# Shaping a minibinder for a bacterial formaldehyde-activating enzyme

The binder covers a patch of strands rich in aromatic side chains, bordered by polar loops and short helical stretches. This surface belongs to a bacterial glutathione-dependent formaldehyde-activating enzyme. All structures and effects described here are computational predictions, not measurements.

Target sequence: MTETAETVARTGGCQCGALRFRAEALRRDAHVCHCRMCQKAGGNLFMAFVGVEAADFAWTRGTPGAFRSSPHVARGFCPACGTPLFYRHDDSSYLAVAIGAFDRPETIPLAFQFGKAQRLPQVGQLAEVTDDGPIEQTAPDFARSVKATRRQHPDHDTESWPPTVS

Starting binder, 82 residues: MSRDEIYKKALKTIDNYVKNYKKYPDEIYDIHEVYYSLSQLDEEQLQEILKELEELKEKEGDIYEEVIDLVKIAIEVKRLNQ

In silico complex, binder last:
Amino acid sequence: MTETAETVARTGGCQCGALRFRAEALRRDAHVCHCRMCQKAGGNLFMAFVGVEAADFAWTRGTPGAFRSSPHVARGFCPACGTPLFYRHDDSSYLAVAIGAFDRPETIPLAFQFGKAQRLPQVGQLAEVTDDGPIEQTAPDFARSVKATRRQHPDHDTESWPPTVS
Amino acid sequence: MSRDEIYKKALKTIDNYVKNYKKYPDEIYDIHEVYYSLSQLDEEQLQEILKELEELKEKEGDIYEEVIDLVKIAIEVKRLNQ
């Protein structure tokens, strides 16, 4: 039996590592939103979120930027690298955290989706498009170069980031 | 905010969404805000809204279908988190 998302504490942050957070428990509401605002906000086909009660959530490094996308809604992001991090209604007891910002997003099973009226047709086509295979096999020198030079925080907490360079 | 105030705010959010969609069906609306408002209600309140929306769908057609789907999702989430 796989543990559910709500039984294991989670960590995450932005791509560059300037922002980190901890979620002690997740709500059982992980979902995809297909609406046009989420497509714009994430720069993607959709956004995926999971709710975290405010009492269970803490920023452990940095302070997010916020964009007021409507009178009662703020969307959080990293001011340094742009990673979209959350959606929050002003009166909410919980924060909708972007699943892609978690260190282990594959451990957060989706429960539902909404906003289907604006769903892009490409979402339904993913299984049919050409799969070029893992880059580690098809372009190993490039994969090594990217891994050695990327400005991406690892998928776990660090005491400081980035590493000091001499 | 009281239980009744949360309910009235959710009804206003739904009403504004549907009115704007009727008037400007090609504009972009924040469906996630509608879902959020519903997620604040208890199951009894959600069942009451569902009944009213289903009656409105019978009279006015499929414009209410997306909001009805959101209410059903919110009910399921409440049951999962009990």
């Amino acid at each position: 039996m796989t543990e559910t998302a709500e039984t294991v504490a989670r960590t995450g942050g932005c791509q560059c590592g300037a922002l980190r957070f901890r979620a002690e428990a997740l709500r059982r509401d992980a979902h995809v939103c297909h609406c046009r605002m989420c497509q714009k906000a994430g720069g993607n086909l959709f956004m995926a979120f999971v709710g975290v009660e405010a009492a269970d959530f803490a920023w452990t490094r940095g302070t997010p930027g916020a964009f007021r996308s409507s009178p009662h809604v703020a969307r959080g992001f990293c001011p340094a690298c742009g990673t979209p991090l959350f959606y929050r209604h002003d009166d909410s007891s919980y924060l909708a955290v972007a699943i892609g910002a978690f260190d282990r997003p594959e451990t957060i099973p989706l429960a539902f989706q909404f906003g289907k009226a604006q769903r892009l047709p490409q979402v339904g086509q993913l299984a049919e498009v050409t799969d070029d295979g893992p880059i580690e096999q098809t372009a190993p020198d490039f994969a090594r170069s990217v891994k050695a030079t990327r400005r991406q925080h690892p998928d776990h907490d660090t005491e400081s980031w980035p590493p000091t360079v001499s | 905010m009281s239980r009744d105030e949360i309910y009235k705010k959710a009804l206003k959010t739904i009403d504004n969404y549907v009115k704007n969609y009727k008037k400007y069906p090609d504009e972009i609306y924040d469906i996630h805000e509608v879902y959020y408002s519903l997620s604040q209600l208890d199951e009894e309140q959600l069942q009451e809204i569902l009944k009213e929306l289903e009656e409105l769908k019978e009279k006015e057609g499929d414009i209410y279908e997306e909001v009805i789907d959101l209410v059903k999702i919110a009910i399921e989430v409440k049951r999962l988190n009990q």

Each design mutates the best design so far and is compared with it. Mutations always refer to the binder.

## Helices 2 and 4 and the target's strands

Problem: Binder E33 packs on target H89 and hydrogen-bonds to Y87 through its backbone, while binder N81 touches target R28. What does E33→L/N81→H do?

Solution: The design ranks about the same and is set aside. L33 preserves the backbone bond, which needs no particular side chain, and the packing. H81 adds target R27 without evident benefit.

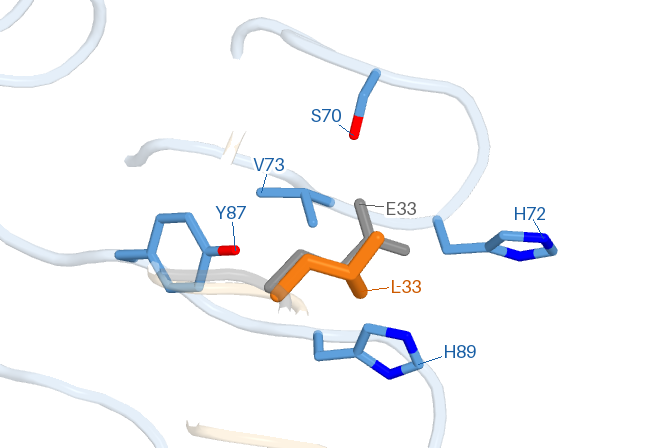
E33→L near target Y87 and H89, with the old side chain gray, the new one orange and target residues blue. Throughout, dashed lines are the polar contacts of just the one model drawn; a bond that most other predictions lack is treated as absent in the text.

Problem: Binder I28 rests on target R36. Binder Y36 packs on target H89, S92 and Y94 and bonds to the D91 and S92 backbone. How does I28→S/Y36→M fare?

Solution: It ranks higher, and both mutations carry forward. S28 still touches target R36, M36 lies against target Y87, H89 and Y94, and binder Q40 now reaches target S92 and S93. Flexible methionine may fit well among these rings, though the two mutations' effects cannot be separated.

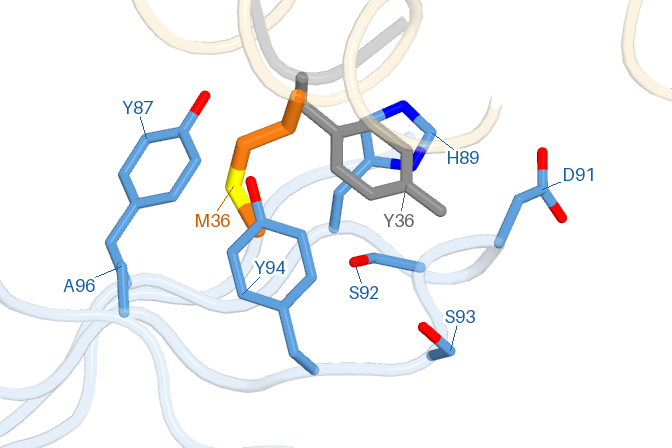
Y36→M among target Y87, H89, S92 and Y94.

Problem: In helix 4, binder L70 packs on target F114 and binder I73 on target F112. What follows from L70→F/I73→T?

Solution: The pair is expected to reduce affinity and is dropped. F70 only grazes F114, while the smaller, more polar T73 stays on F112. Either could leave these rings less well covered.

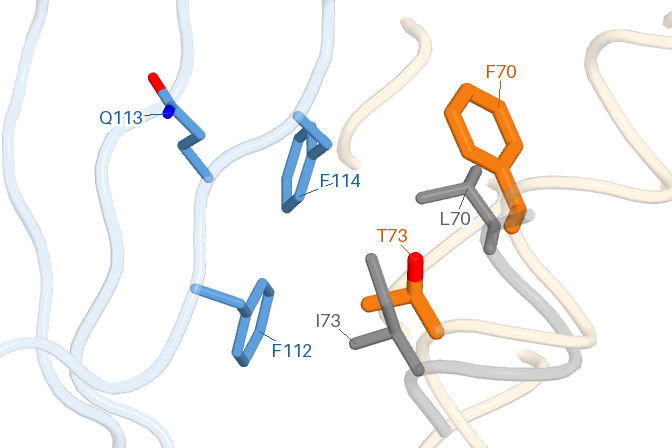
L70→F/I73→T beside target F112 and F114.

## The face of helix 2

Problem: Binder H32 hydrogen-bonds to target H31 and packs on F49, Y87 and F114. What is the effect of H32→Q?

Solution: A stronger binder is expected, and this becomes the best design so far. Q32 keeps those contacts, while binder Y35 gains a bond to target D29 and packing on H31. The flexible amide may let its neighbor settle into place.

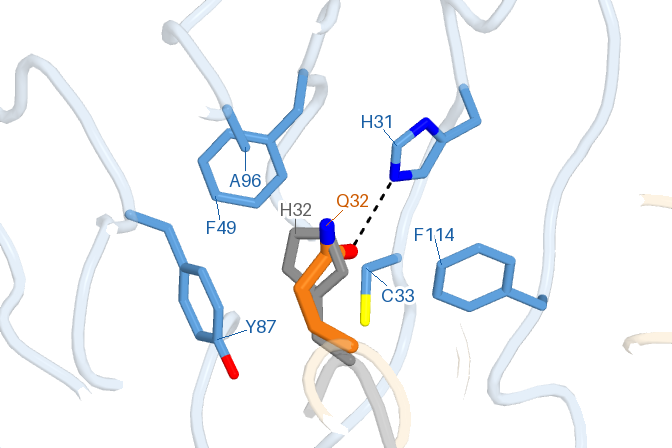
H32→Q near target H31, F49, Y87 and F114.

Problem: Besides bonding to target D29, binder Y35 packs on target H31, F112 and F114. How does Y35→N compare?

Solution: It ranks lower, so tyrosine stays. N35 touches only F114, and binder S39 loses its bond to target Y94. Asparagine seems too short to span both the aromatic patch and D29.

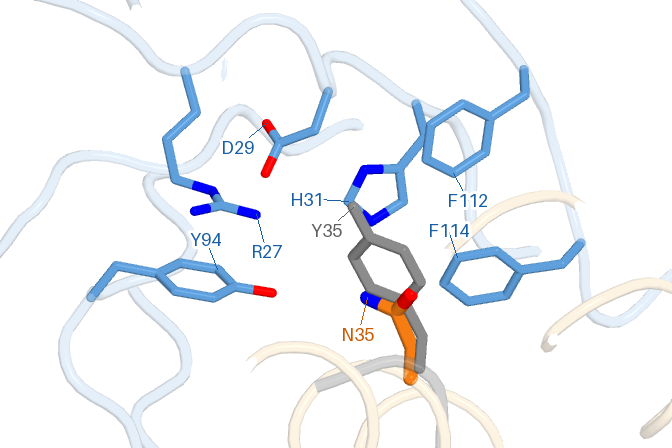
Y35→N near target D29, H31, F112 and F114.

Problem: Binder Q32 bonds to target H31, and binder M36 packs on target Y87 and Y94. What happens when Q32→H/M36→Y restores the starting residues?

Solution: The design is expected to be a far weaker binder and is discarded. H32 keeps the H31 bond, but Y36 packs on target H89 and Y94 without Y87, and binder Y35 loses target D29. These rigid rings may fit less well than flexible chains.

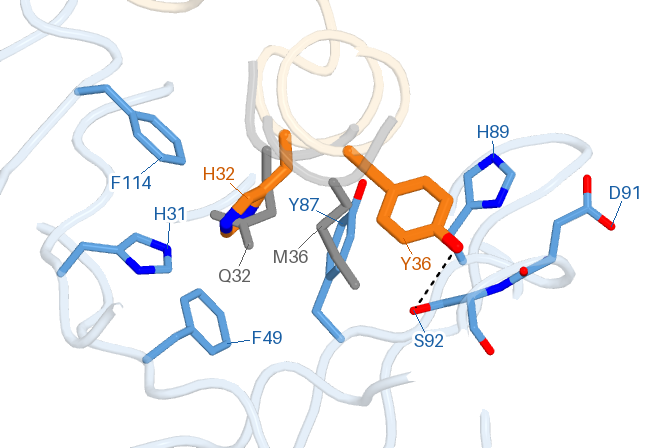
Q32→H/M36→Y near target H31, F49, Y87 and H89.

Problem: Binder Q32 sits by target H31 and F49, and binder V77 packs on target D29 and F112. What comes of Q32→E/V77→K?

Solution: The ranking falls, and neither is kept. E32 still bonds to H31 and K77 reaches the target R28 backbone, but binder Y35 loses D29 and H31. A charge among aromatic rings may be costly, although either mutation could be responsible.

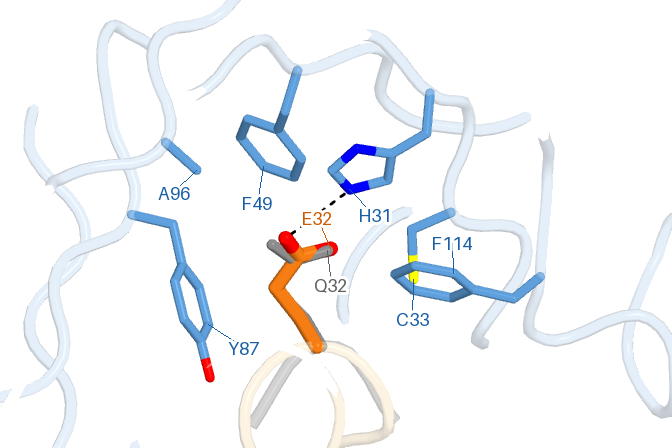
Q32→E near target H31, F49, Y87 and F114.

Problem: Binder M36 lies against target Y87 and Y94. What does M36→L change?

Solution: It is expected to reduce affinity, so methionine remains. L36 touches both tyrosines and also target H89, so the contacts do not explain the loss. Its branched shape may fit less comfortably.

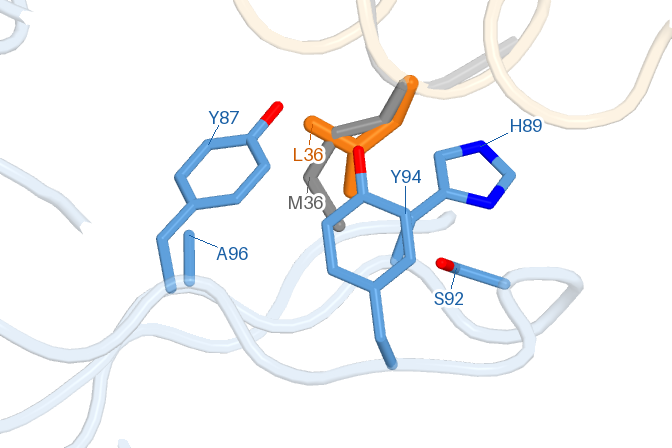
M36→L among target Y87, H89 and Y94.

## The rim and the loop before helix 2

Problem: Binder S28 touches target R36, and binder Q40 hydrogen-bonds to target S92 and the S93 backbone. Where does S28→Q/Q40→H rank?

Solution: Lower, and it goes no further. Q28 still touches R36, while H40 shifts to target D91 and binder E66 loses its bonds to the target G115 and K116 backbone. The lost polar contacts may contribute, but neither mutation is tested alone.

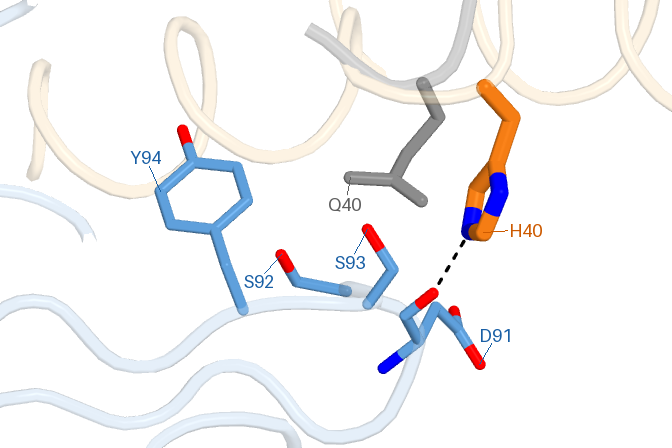
Q40→H beside target D91, S92 and S93.

Problem: Binder D30 packs on target M37 and Y87 and hydrogen-bonds to Y87. How does D30→W fare?

Solution: A weaker binder is expected, and aspartate stays. W30 makes no lasting contact with the target, suggesting that its bulk cannot fit where the short carboxylate does.

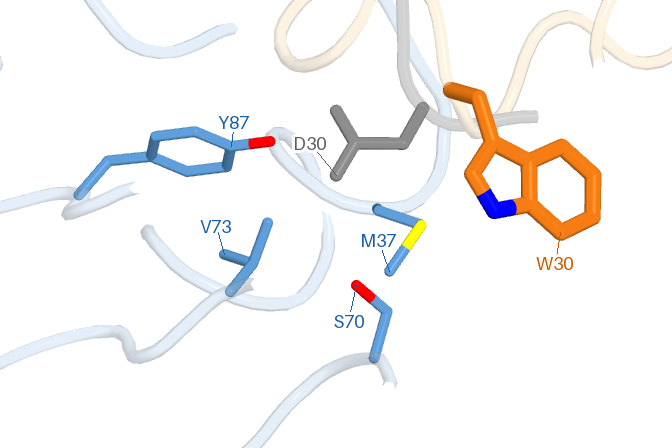
D30→W near target M37 and Y87.

Problem: Binder E27 only brushes target Q118. What does the charge reversal E27→K do?

Solution: The ranking is essentially unchanged, and the mutation is not adopted. K27 bonds to Q118 through its backbone, so side-chain charge probably matters little here.

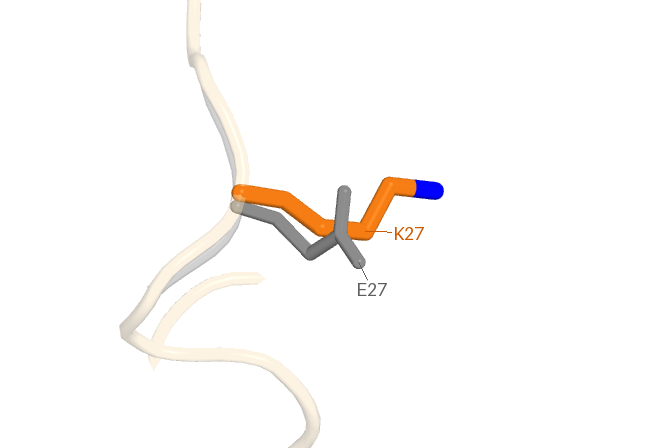
E27→K, with no target residue close enough to draw.

## Helix 2 and its flanking helices

Problem: Binder E33 packs on and bonds to target H89, and its backbone bonds to target Y87. What follows from E33→Y?

Solution: It is expected to enhance affinity and carries forward. Y33 keeps the backbone bond and spreads across target H72, V73 and H89, while binder S37 now bonds to H89. The broad ring probably covers surface that glutamate leaves open.

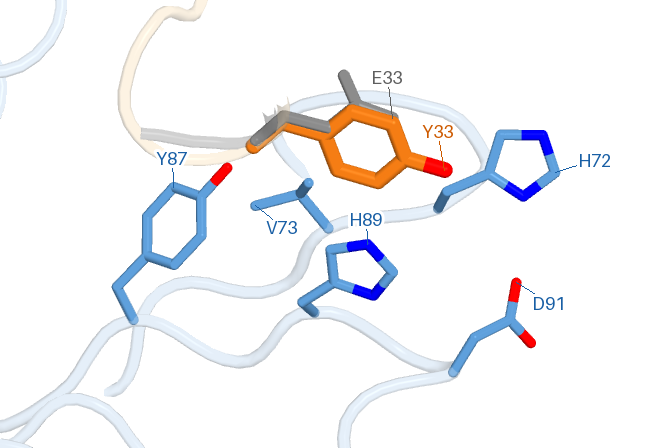
E33→Y near target H72, V73, Y87 and H89.

Problem: Binder Q32 bonds to target H31 and packs on F49 and Y87. How does Q32→F compare?

Solution: It ranks far lower and is dropped. F32 packs more widely, reaching target A96 and F114, but cannot make the H31 bond, and binder Y35 loses target D29. Extra packing apparently fails to repay the lost polar contacts.

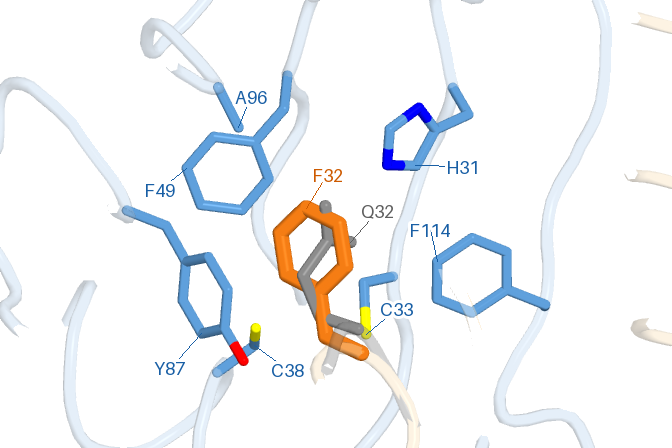
Q32→F among target H31, F49, Y87, A96 and F114.

Problem: Binder E76, in helix 4, has no persistent target contact. What is the effect of E76→I?

Solution: The design ranks about level, so E76 stays. I76 also fails to engage the target, which likely explains the indifference.

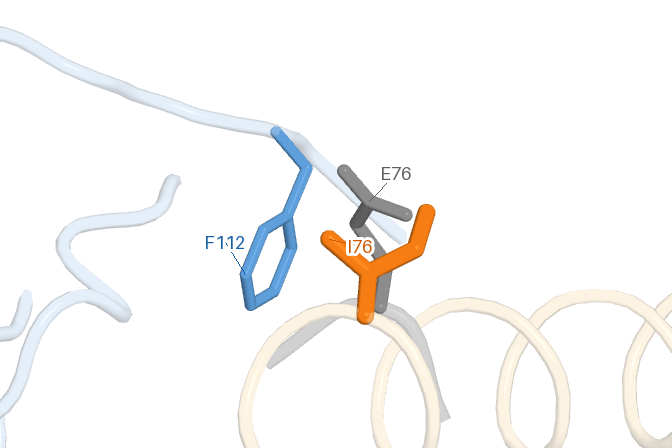
E76→I with target F112 nearby.

Problem: Binder Y33 covers target H72, V73 and H89, and binder V77 touches target D29 and F112. What comes of Y33→R/V77→I?

Solution: The pair is expected to reduce affinity greatly and is discarded. I77 keeps valine's contacts. R33 bonds to H89 but leaves H72 and V73, and binder S37 loses its H89 bond. Removing the ring is a plausible cause, though not an isolated one.

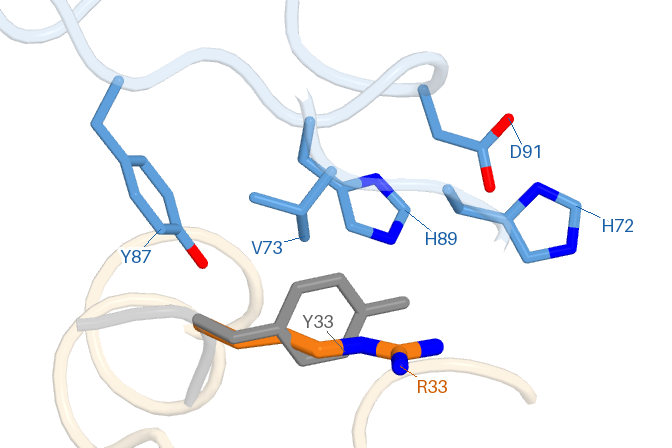
Y33→R near target H72, V73 and H89.

Problem: Binder K9, in helix 1, forms a salt bridge with target D91, while binder Y33 covers target H72, V73 and H89. How does K9→Y/Y33→Q fare?

Solution: It ranks far lower, and neither mutation is kept. Y9 trades the salt bridge for packing and a bond on H89, and Q33 gives up H72 and V73. Both losses may count.

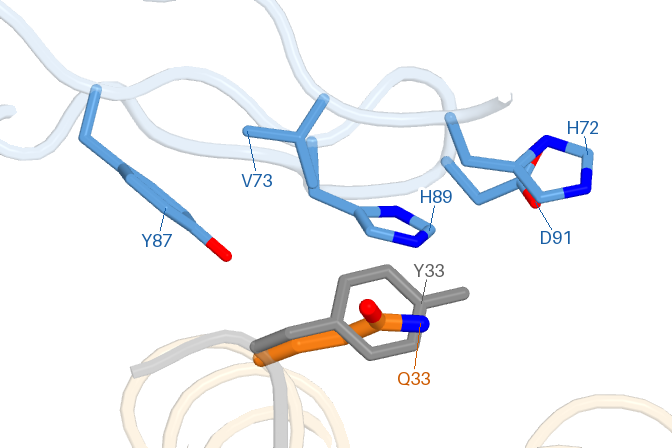
Y33→Q near target H72, V73, H89 and D91.

## What the target wants

The best design overall carries I28→S/H32→Q/E33→Y/Y36→M. It ranks far higher than the start, and its interface is confidently predicted.

Final binder: MSRDEIYKKALKTIDNYVKNYKKYPDESYDIQYVYMSLSQLDEEQLQEILKELEELKEKEGDIYEEVIDLVKIAIEVKRLNQ

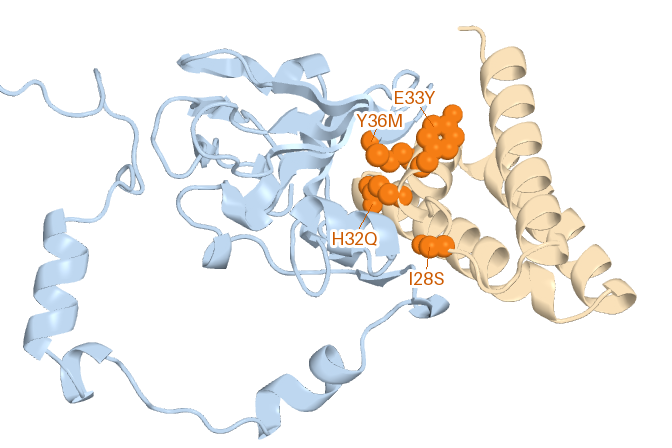
The final complex, with the target pale blue, the binder pale orange and side chains that differ from the start as orange spheres.

The predictions favor an interface carried by binder helix 2. Position 32 suits a neutral, flexible glutamine that bonds to target H31. Position 33 suits tyrosine across target H72, V73 and H89, and position 35 a tyrosine reaching target D29 and F114. At position 36, methionine is preferred to leucine against target Y87 and Y94.

Around this core, the favored design keeps binder D30 on target Y87, binder K9 paired with target D91, and binder Q40 on target S92 and S93. Aliphatic binder residues L70, I73 and V77 cover target F112 and F114, though the evidence for these, K9 and Q40 comes from paired mutations. Binder positions 27 and 76 appear tolerant.

The predictions argue against bulk at binder position 30, rings at 32, a short side chain at 35, and trading hydrogen bonds for extra packing near target H31 and D29.